Q: The target is a ferredoxin from Actinomycetota: MMQIRTEGEDWVSLIVDEDRCIGIGQCELLEPEVFQLGDEDAISRVVDGAGLPRARALEVADRCPSSAISVAE

The starting antibody Fv, numbered sequentially along each chain, is: VH: QVQLQESGPGLVAPSQSLSITCTVSGFSLTGHNINWVRQPPGKGLEWLGMIIAKGETFYNSALKSRLSISKDNSKSQVFLKMNSLHTDDTARYYCARQRLISFDYWGQGTTVTVSS VL: DIVLTQSPASLSASVGETVTITCRASGNAGRDVAWYQQKQGKSPQLLVYYADRLEDGVPSRFSGSGSGTQYSLKINSLQPDDFGSYYCQHLYGTTWTFGGGTKLEIK

All structures and binding effects here are predicted by computation, not measured.

Q: VH M50, in CDR-H2, rests against target I24. True or false: VH M50D is predicted to weaken binding.

A: True. No reliable pose emerges, probably because a short, charged aspartate makes a poor partner for isoleucine.

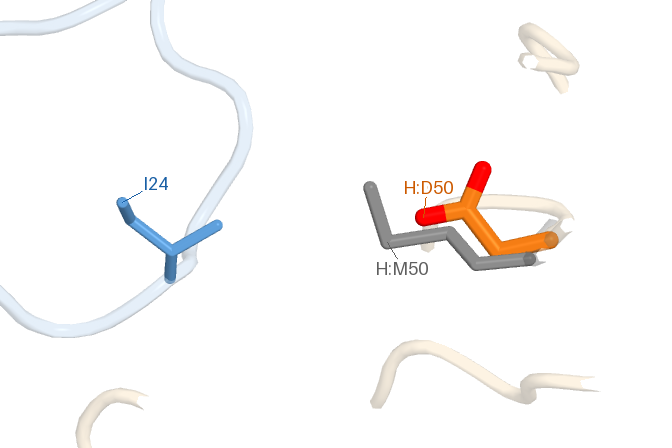
VH M50D beside target I24, with the old side chain gray, the new one orange and target residues blue. These views use one predicted model apiece and draw its polar contacts as dashes; the text counts only contacts that most of the models share.

Q: VH G31 grazes target G38 through A42, and VH F58 lies against target I22. Do VH G31T and F58G together help or harm?

A: They harm predicted binding greatly, leaving the pose uncertain. Threonine may crowd the target loop, or glycine may leave I22 uncovered.

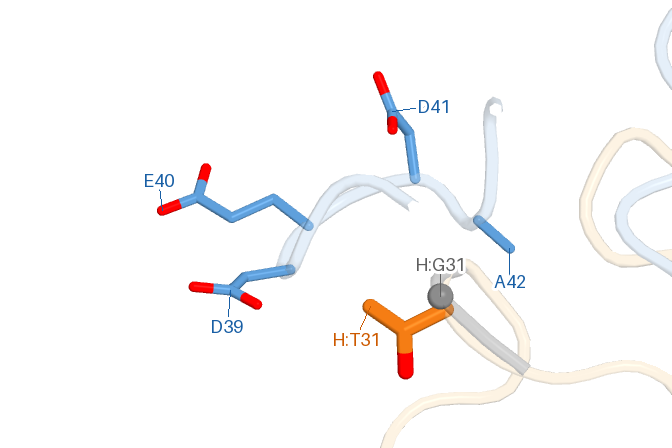
VH G31T with target D39, E40, D41 and A42.

Q: VH A53 skims target D41 and A42, VL Y50 contacts target L29, and VL L91 brushes target I24 and Q26. Would VH A53R with VL Y50R and L91I be a stronger or weaker candidate?

A: Much weaker, the prediction suggests, with no dependable pose. Arginine may be too bulky at VH 53 or too polar beside L29, but the mutations cannot be separated.

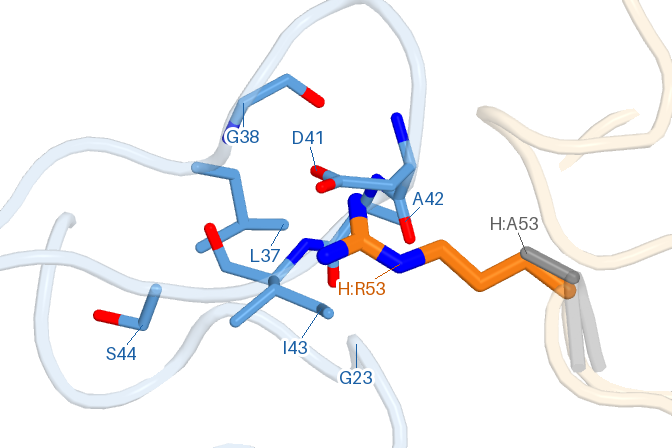
VH A53R laid onto the parent's pose, with target residues including D41, A42 and I43.

Q: VH I52 packs against target I22. True or false: VH I52L lowers predicted binding.

A: True, and the pose becomes uncertain. Leucine is similarly hydrophobic but branches differently, so shape probably matters here.

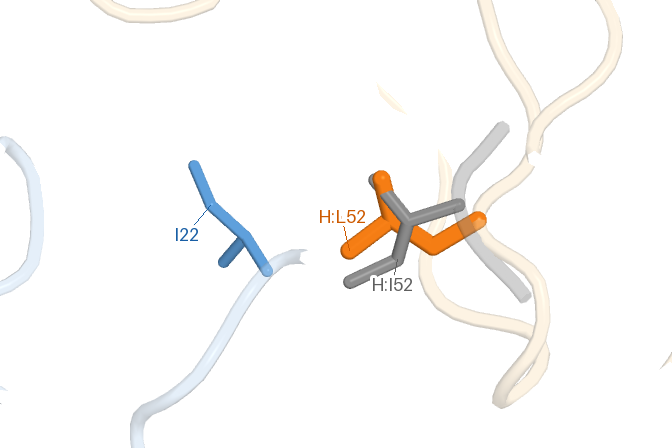
VH I52L with target I22.

Q: VH K54 hydrogen-bonds to the backbone of target E18, D19 and C21 and touches I43. Does VH K54Q help or harm, paired with VL Y50W beside target L29?

A: Neither, really, as modelled, so the parent sequence stays. Glutamine bonds to the target's D41 backbone instead, while tryptophan spreads over Q26, L29 and L30. A gain could be masking a loss.

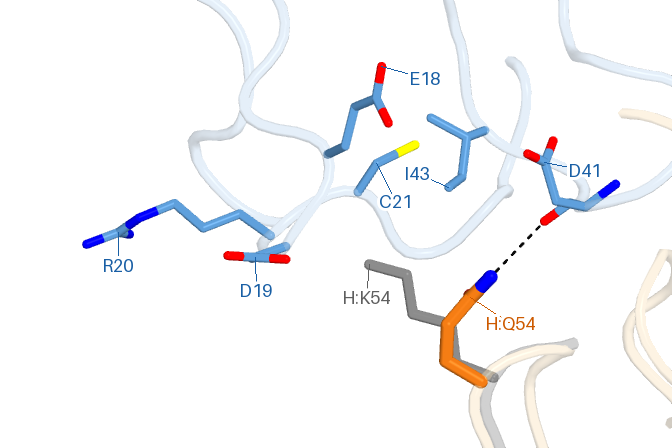
VH K54Q with target E18 through C21, D41 and I43.

Q: VH I101 contacts target I24, Q26 and L29. VL A29 makes no lasting contact, and VL R53 just reaches target L29. Is VH I101T with VL A29L and R53N stronger or weaker?

A: It is predicted to be equivalent and is not kept. Threonine retains Q26 and L29, neither new VL residue engages the target, and VL D32 now packs against Q26. A smaller side chain seems sufficient at VH 101.

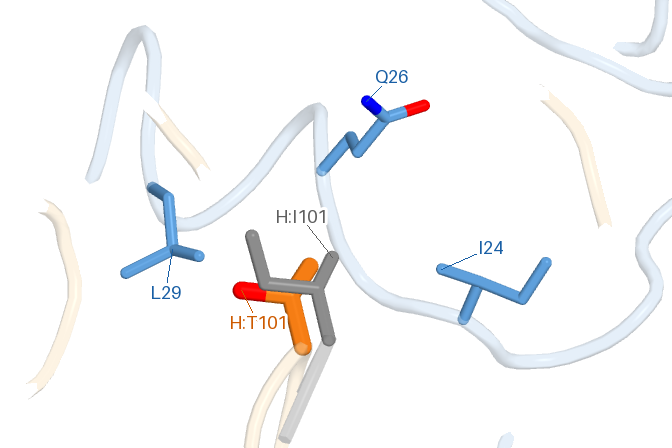
VH I101T with target I24, Q26 and L29.

Q: VL D32, in CDR-L1, hydrogen-bonds to target Q26. True or false: VL D32N reduces predicted binding.

A: False; it improves, and this mutant becomes the parent sequence. Asparagine keeps the bond while shedding a negative charge, which likely suits this acidic target. VH Q98 and VL L91 settle against target I24 and the VL G30 backbone bonds to target R63, though VH F58 leaves I22.

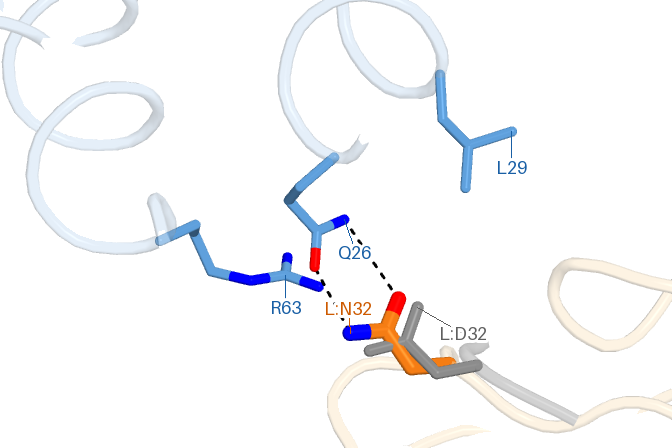
VL D32N with target Q26, L29 and R63.

Q: VH S28, in CDR-H1, has no consistent target contact. Does VH S28H help or harm?

A: Neither, by prediction, and it is set aside. Histidine only grazes target E40, apparently too peripheral to matter.

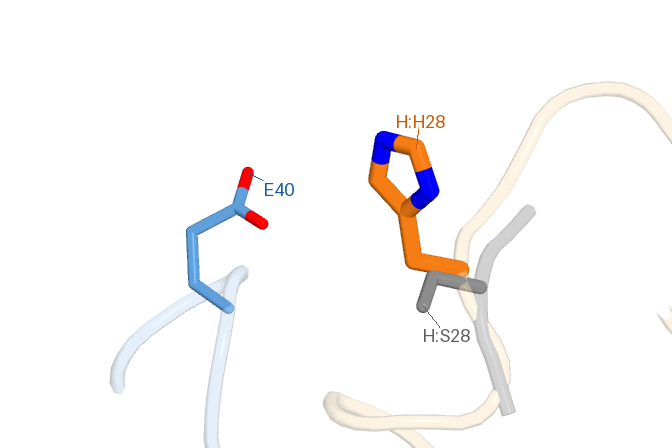
VH S28H with target E40.

Q: VH L100, in CDR-H3, lies on target E28 and L29. Is VH L100E stronger or weaker, combined with VH A53V near target D41 and A42?

A: Weaker, the modelling indicates. Valine packs against A42 and glutamate still touches L29, but its charge sits near E28. Repulsion may explain why VH Q98 and I101 lose contact with target I24.

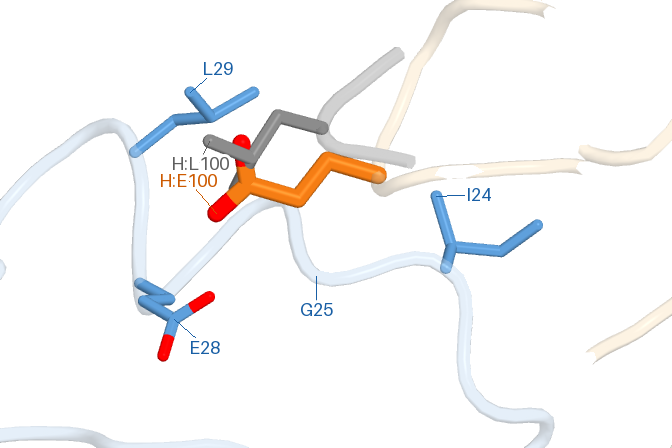
VH L100E with target I24, G25, E28 and L29.

Q: VH T30 bonds to the target's E40 backbone, VH I101 covers target I24, Q26 and L29, and VL L91 touches I24. True or false: VH T30N and I101Y with VL L91M weaken predicted binding.

A: True. Tyrosine and methionine preserve the packing, and VH 100 and 101 gain backbone bonds to I24. Asparagine loses the E40 bond, however, which may outweigh those gains.

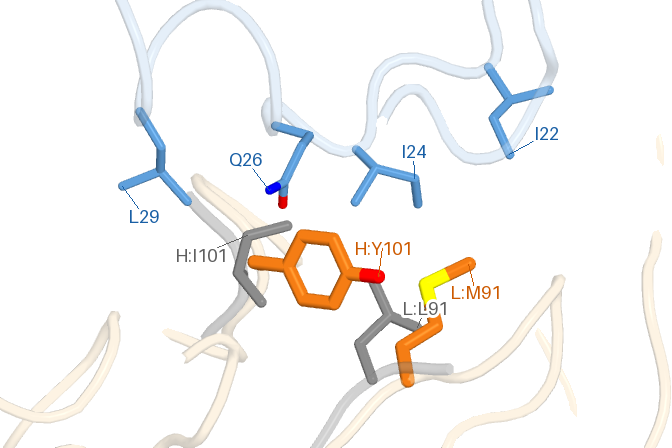
VH I101Y and VL L91M with target I22, I24, Q26 and L29.

Q: VL G30 bonds through its backbone to target R63. Does VL G30R help or harm, together with VH I101T beside target I24, Q26 and L29?

A: The pair greatly helps predicted binding, and both enter the parent sequence. Arginine keeps the backbone bond, forms a salt bridge with target D62 and lies along R63 despite their like charges. Threonine and VL L91 release I24, but VL W96 reaches it, while VH F58 regains target I22 and VH L100 meets G25. The salt bridge is a plausible cause, though neither mutation appears alone.

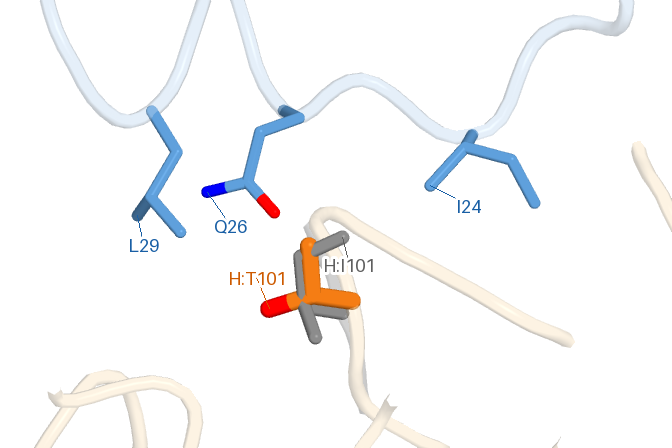
VH I101T with target I24, Q26 and L29.

Q: VL R30 engages target D62 and R63, VL N32 bonds to target Q26, and VL R53 now bonds to the target's L29 backbone. Is VL R30Y with N32D and R53N stronger or weaker?

A: Far weaker in the prediction. Tyrosine only packs against R63, aspartate keeps the Q26 bond, and asparagine loses contact. VH Q98 and VL W96 leave target I24, though VL L91 returns. Removing two positive charges and adding a negative one probably suits this target poorly.

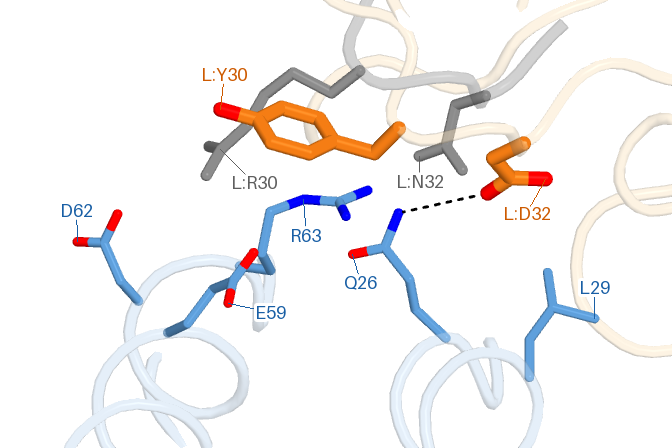
VL R30Y and N32D with target Q26, L29, E59, D62 and R63.

Q: VH H32 brushes target A42, VH Q98 touches target I24 and bonds to its backbone, and VL Y92 has no stable contact. True or false: VH H32R and Q98L with VL Y92E lower predicted binding.

A: False; it rises, and all three join the parent sequence. Arginine forms a salt bridge with target D39. Leucine packs against I24 without the hydrogen bond, while VH T101 gains a backbone bond there. Glutamate stays clear of the target, so the VH mutations are the likelier contributors.

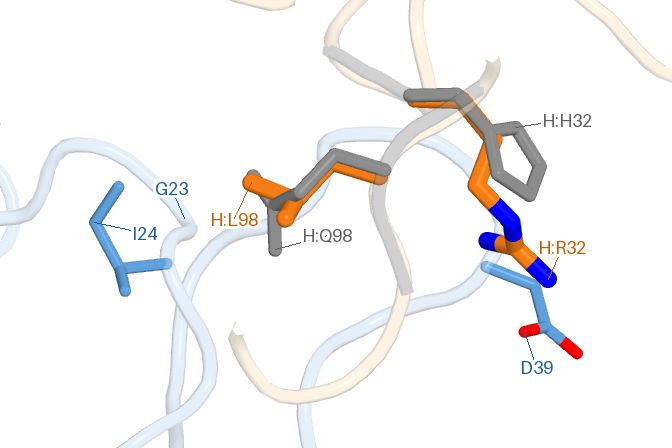
VH Q98L and H32R with target G23, I24 and D39.

Q: VL R30 pairs with target D62 beside R63, and VL W96 rests on target I24. Do VL R30D and W96Y help or harm?

A: They harm predicted binding. Aspartate keeps the backbone bond to R63, and VL Y50 gains a bond there too, but the D62 salt bridge disappears and the new tyrosine misses I24. Either loss could be responsible.

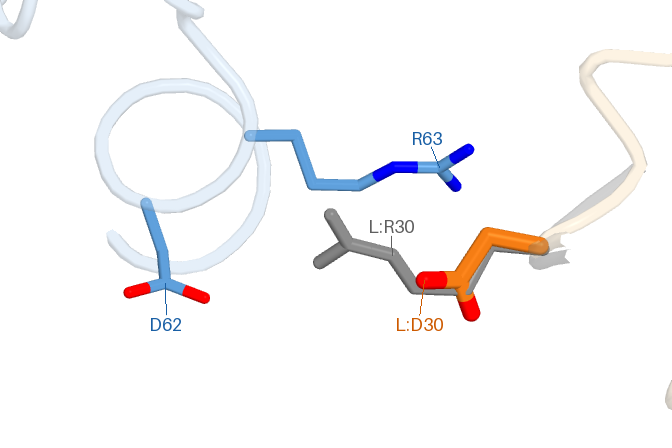
VL R30D with target D62 and R63.

Q: VH A53 lightly touches target D41 and A42, and VH L100 now covers target G25 and E28. Is VH A53W with L100E stronger or weaker?

A: Much weaker, as computed. Tryptophan contacts target D41, A42 and I43, but neighboring VH K54 loses its bonds to target E18 and C21, suggesting crowding. Glutamate again brings negative charge close to E28.

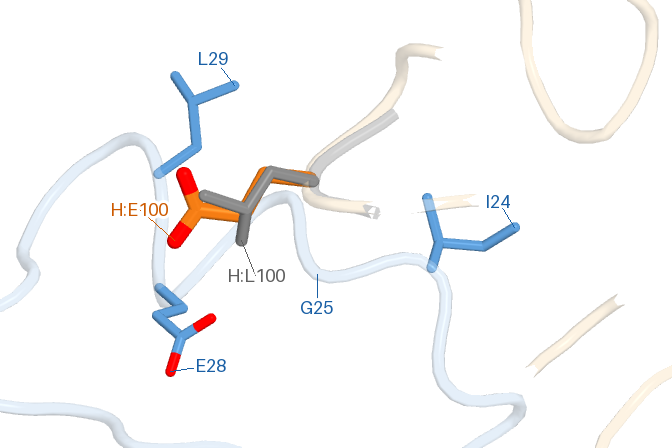
VH L100E with target I24, G25, E28 and L29.

Q: VH F58 sits against target I22. True or false: VH F58Y weakens predicted binding.

A: False; it is about equal, and the parent sequence stands. Tyrosine makes the same contact, and its hydroxyl seems to add little.

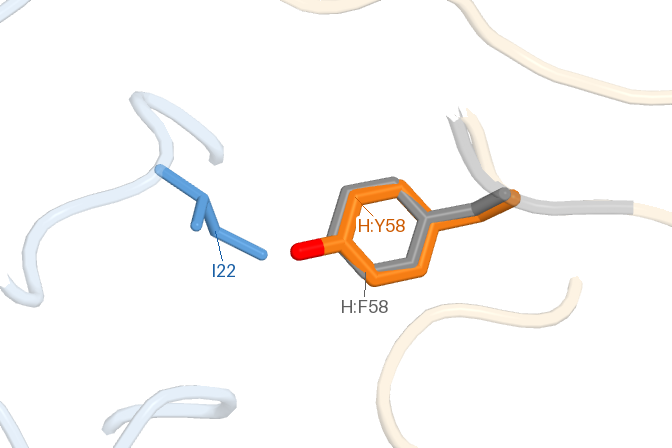
VH F58Y with target I22.

Q: VH R32 pairs with target D39, and VH L98 contacts target I24. Do VH R32K and L98F help or harm?

A: They harm predicted binding severely. Both contacts survive, yet VH M50 and VL W96 lose I24, and VH F58 loses target I22. The larger ring may push its neighbors away, though lysine could also contribute.

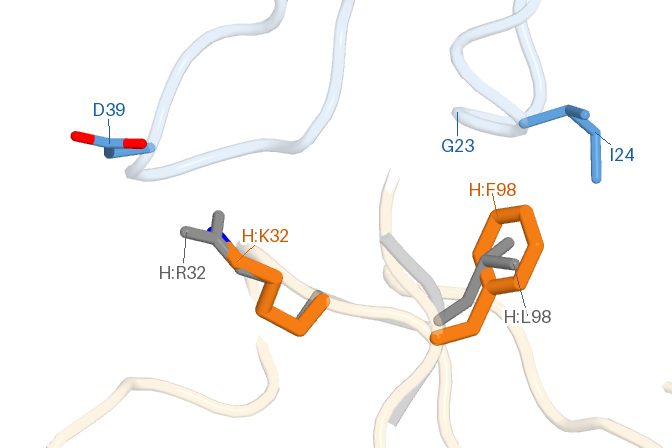
VH L98F and R32K with target G23, I24 and D39.

Q: Which design comes out best?

A: The one carrying VH H32R, Q98L and I101T with VL G30R, D32N and Y92E. It has a confidently modelled interface and far better predicted binding than the start.

Its sequence is: VH: QVQLQESGPGLVAPSQSLSITCTVSGFSLTGRNINWVRQPPGKGLEWLGMIIAKGETFYNSALKSRLSISKDNSKSQVFLKMNSLHTDDTARYYCARLRLTSFDYWGQGTTVTVSS VL: DIVLTQSPASLSASVGETVTITCRASGNARRNVAWYQQKQGKSPQLLVYYADRLEDGVPSRFSGSGSGTQYSLKINSLQPDDFGSYYCQHLEGTTWTFGGGTKLEIK

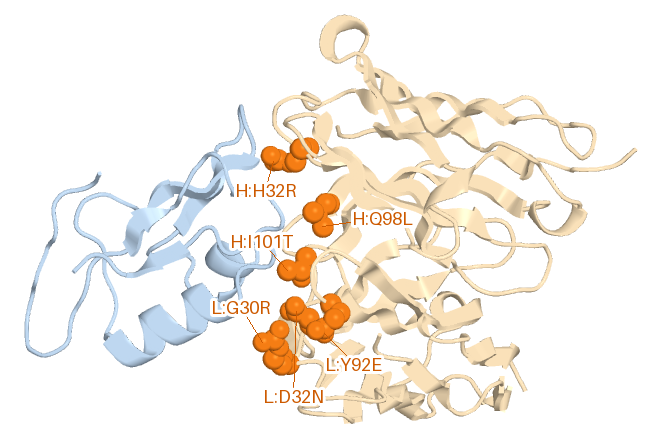
The final complex, with the target pale blue, the binder pale orange and side chains that differ from the start as orange spheres.

Q: What does this target want from a binder?

A: The predictions favor well-fitted hydrophobic side chains around its I22 and I24: VH M50, I52 and L98, an aromatic ring at VH 58, and VL W96. VH L100 and T101 and VL Y49 and Y50 cover the target's G25 to L30 stretch. Polar VH T30, N33 and K54 and VL R53 bond to the target backbone, while neutral VL N32 bonds to target Q26. Arginines at VH 32 and VL 30 pair with target D39 and D62.

The predictions disfavor acidic residues at VH 50 and VL 32, and even a change of branching at VH 52. Combined mutants also caution against acids at VH 100 and VL 30, large side chains at VH 53, and an aromatic ring at VH 98.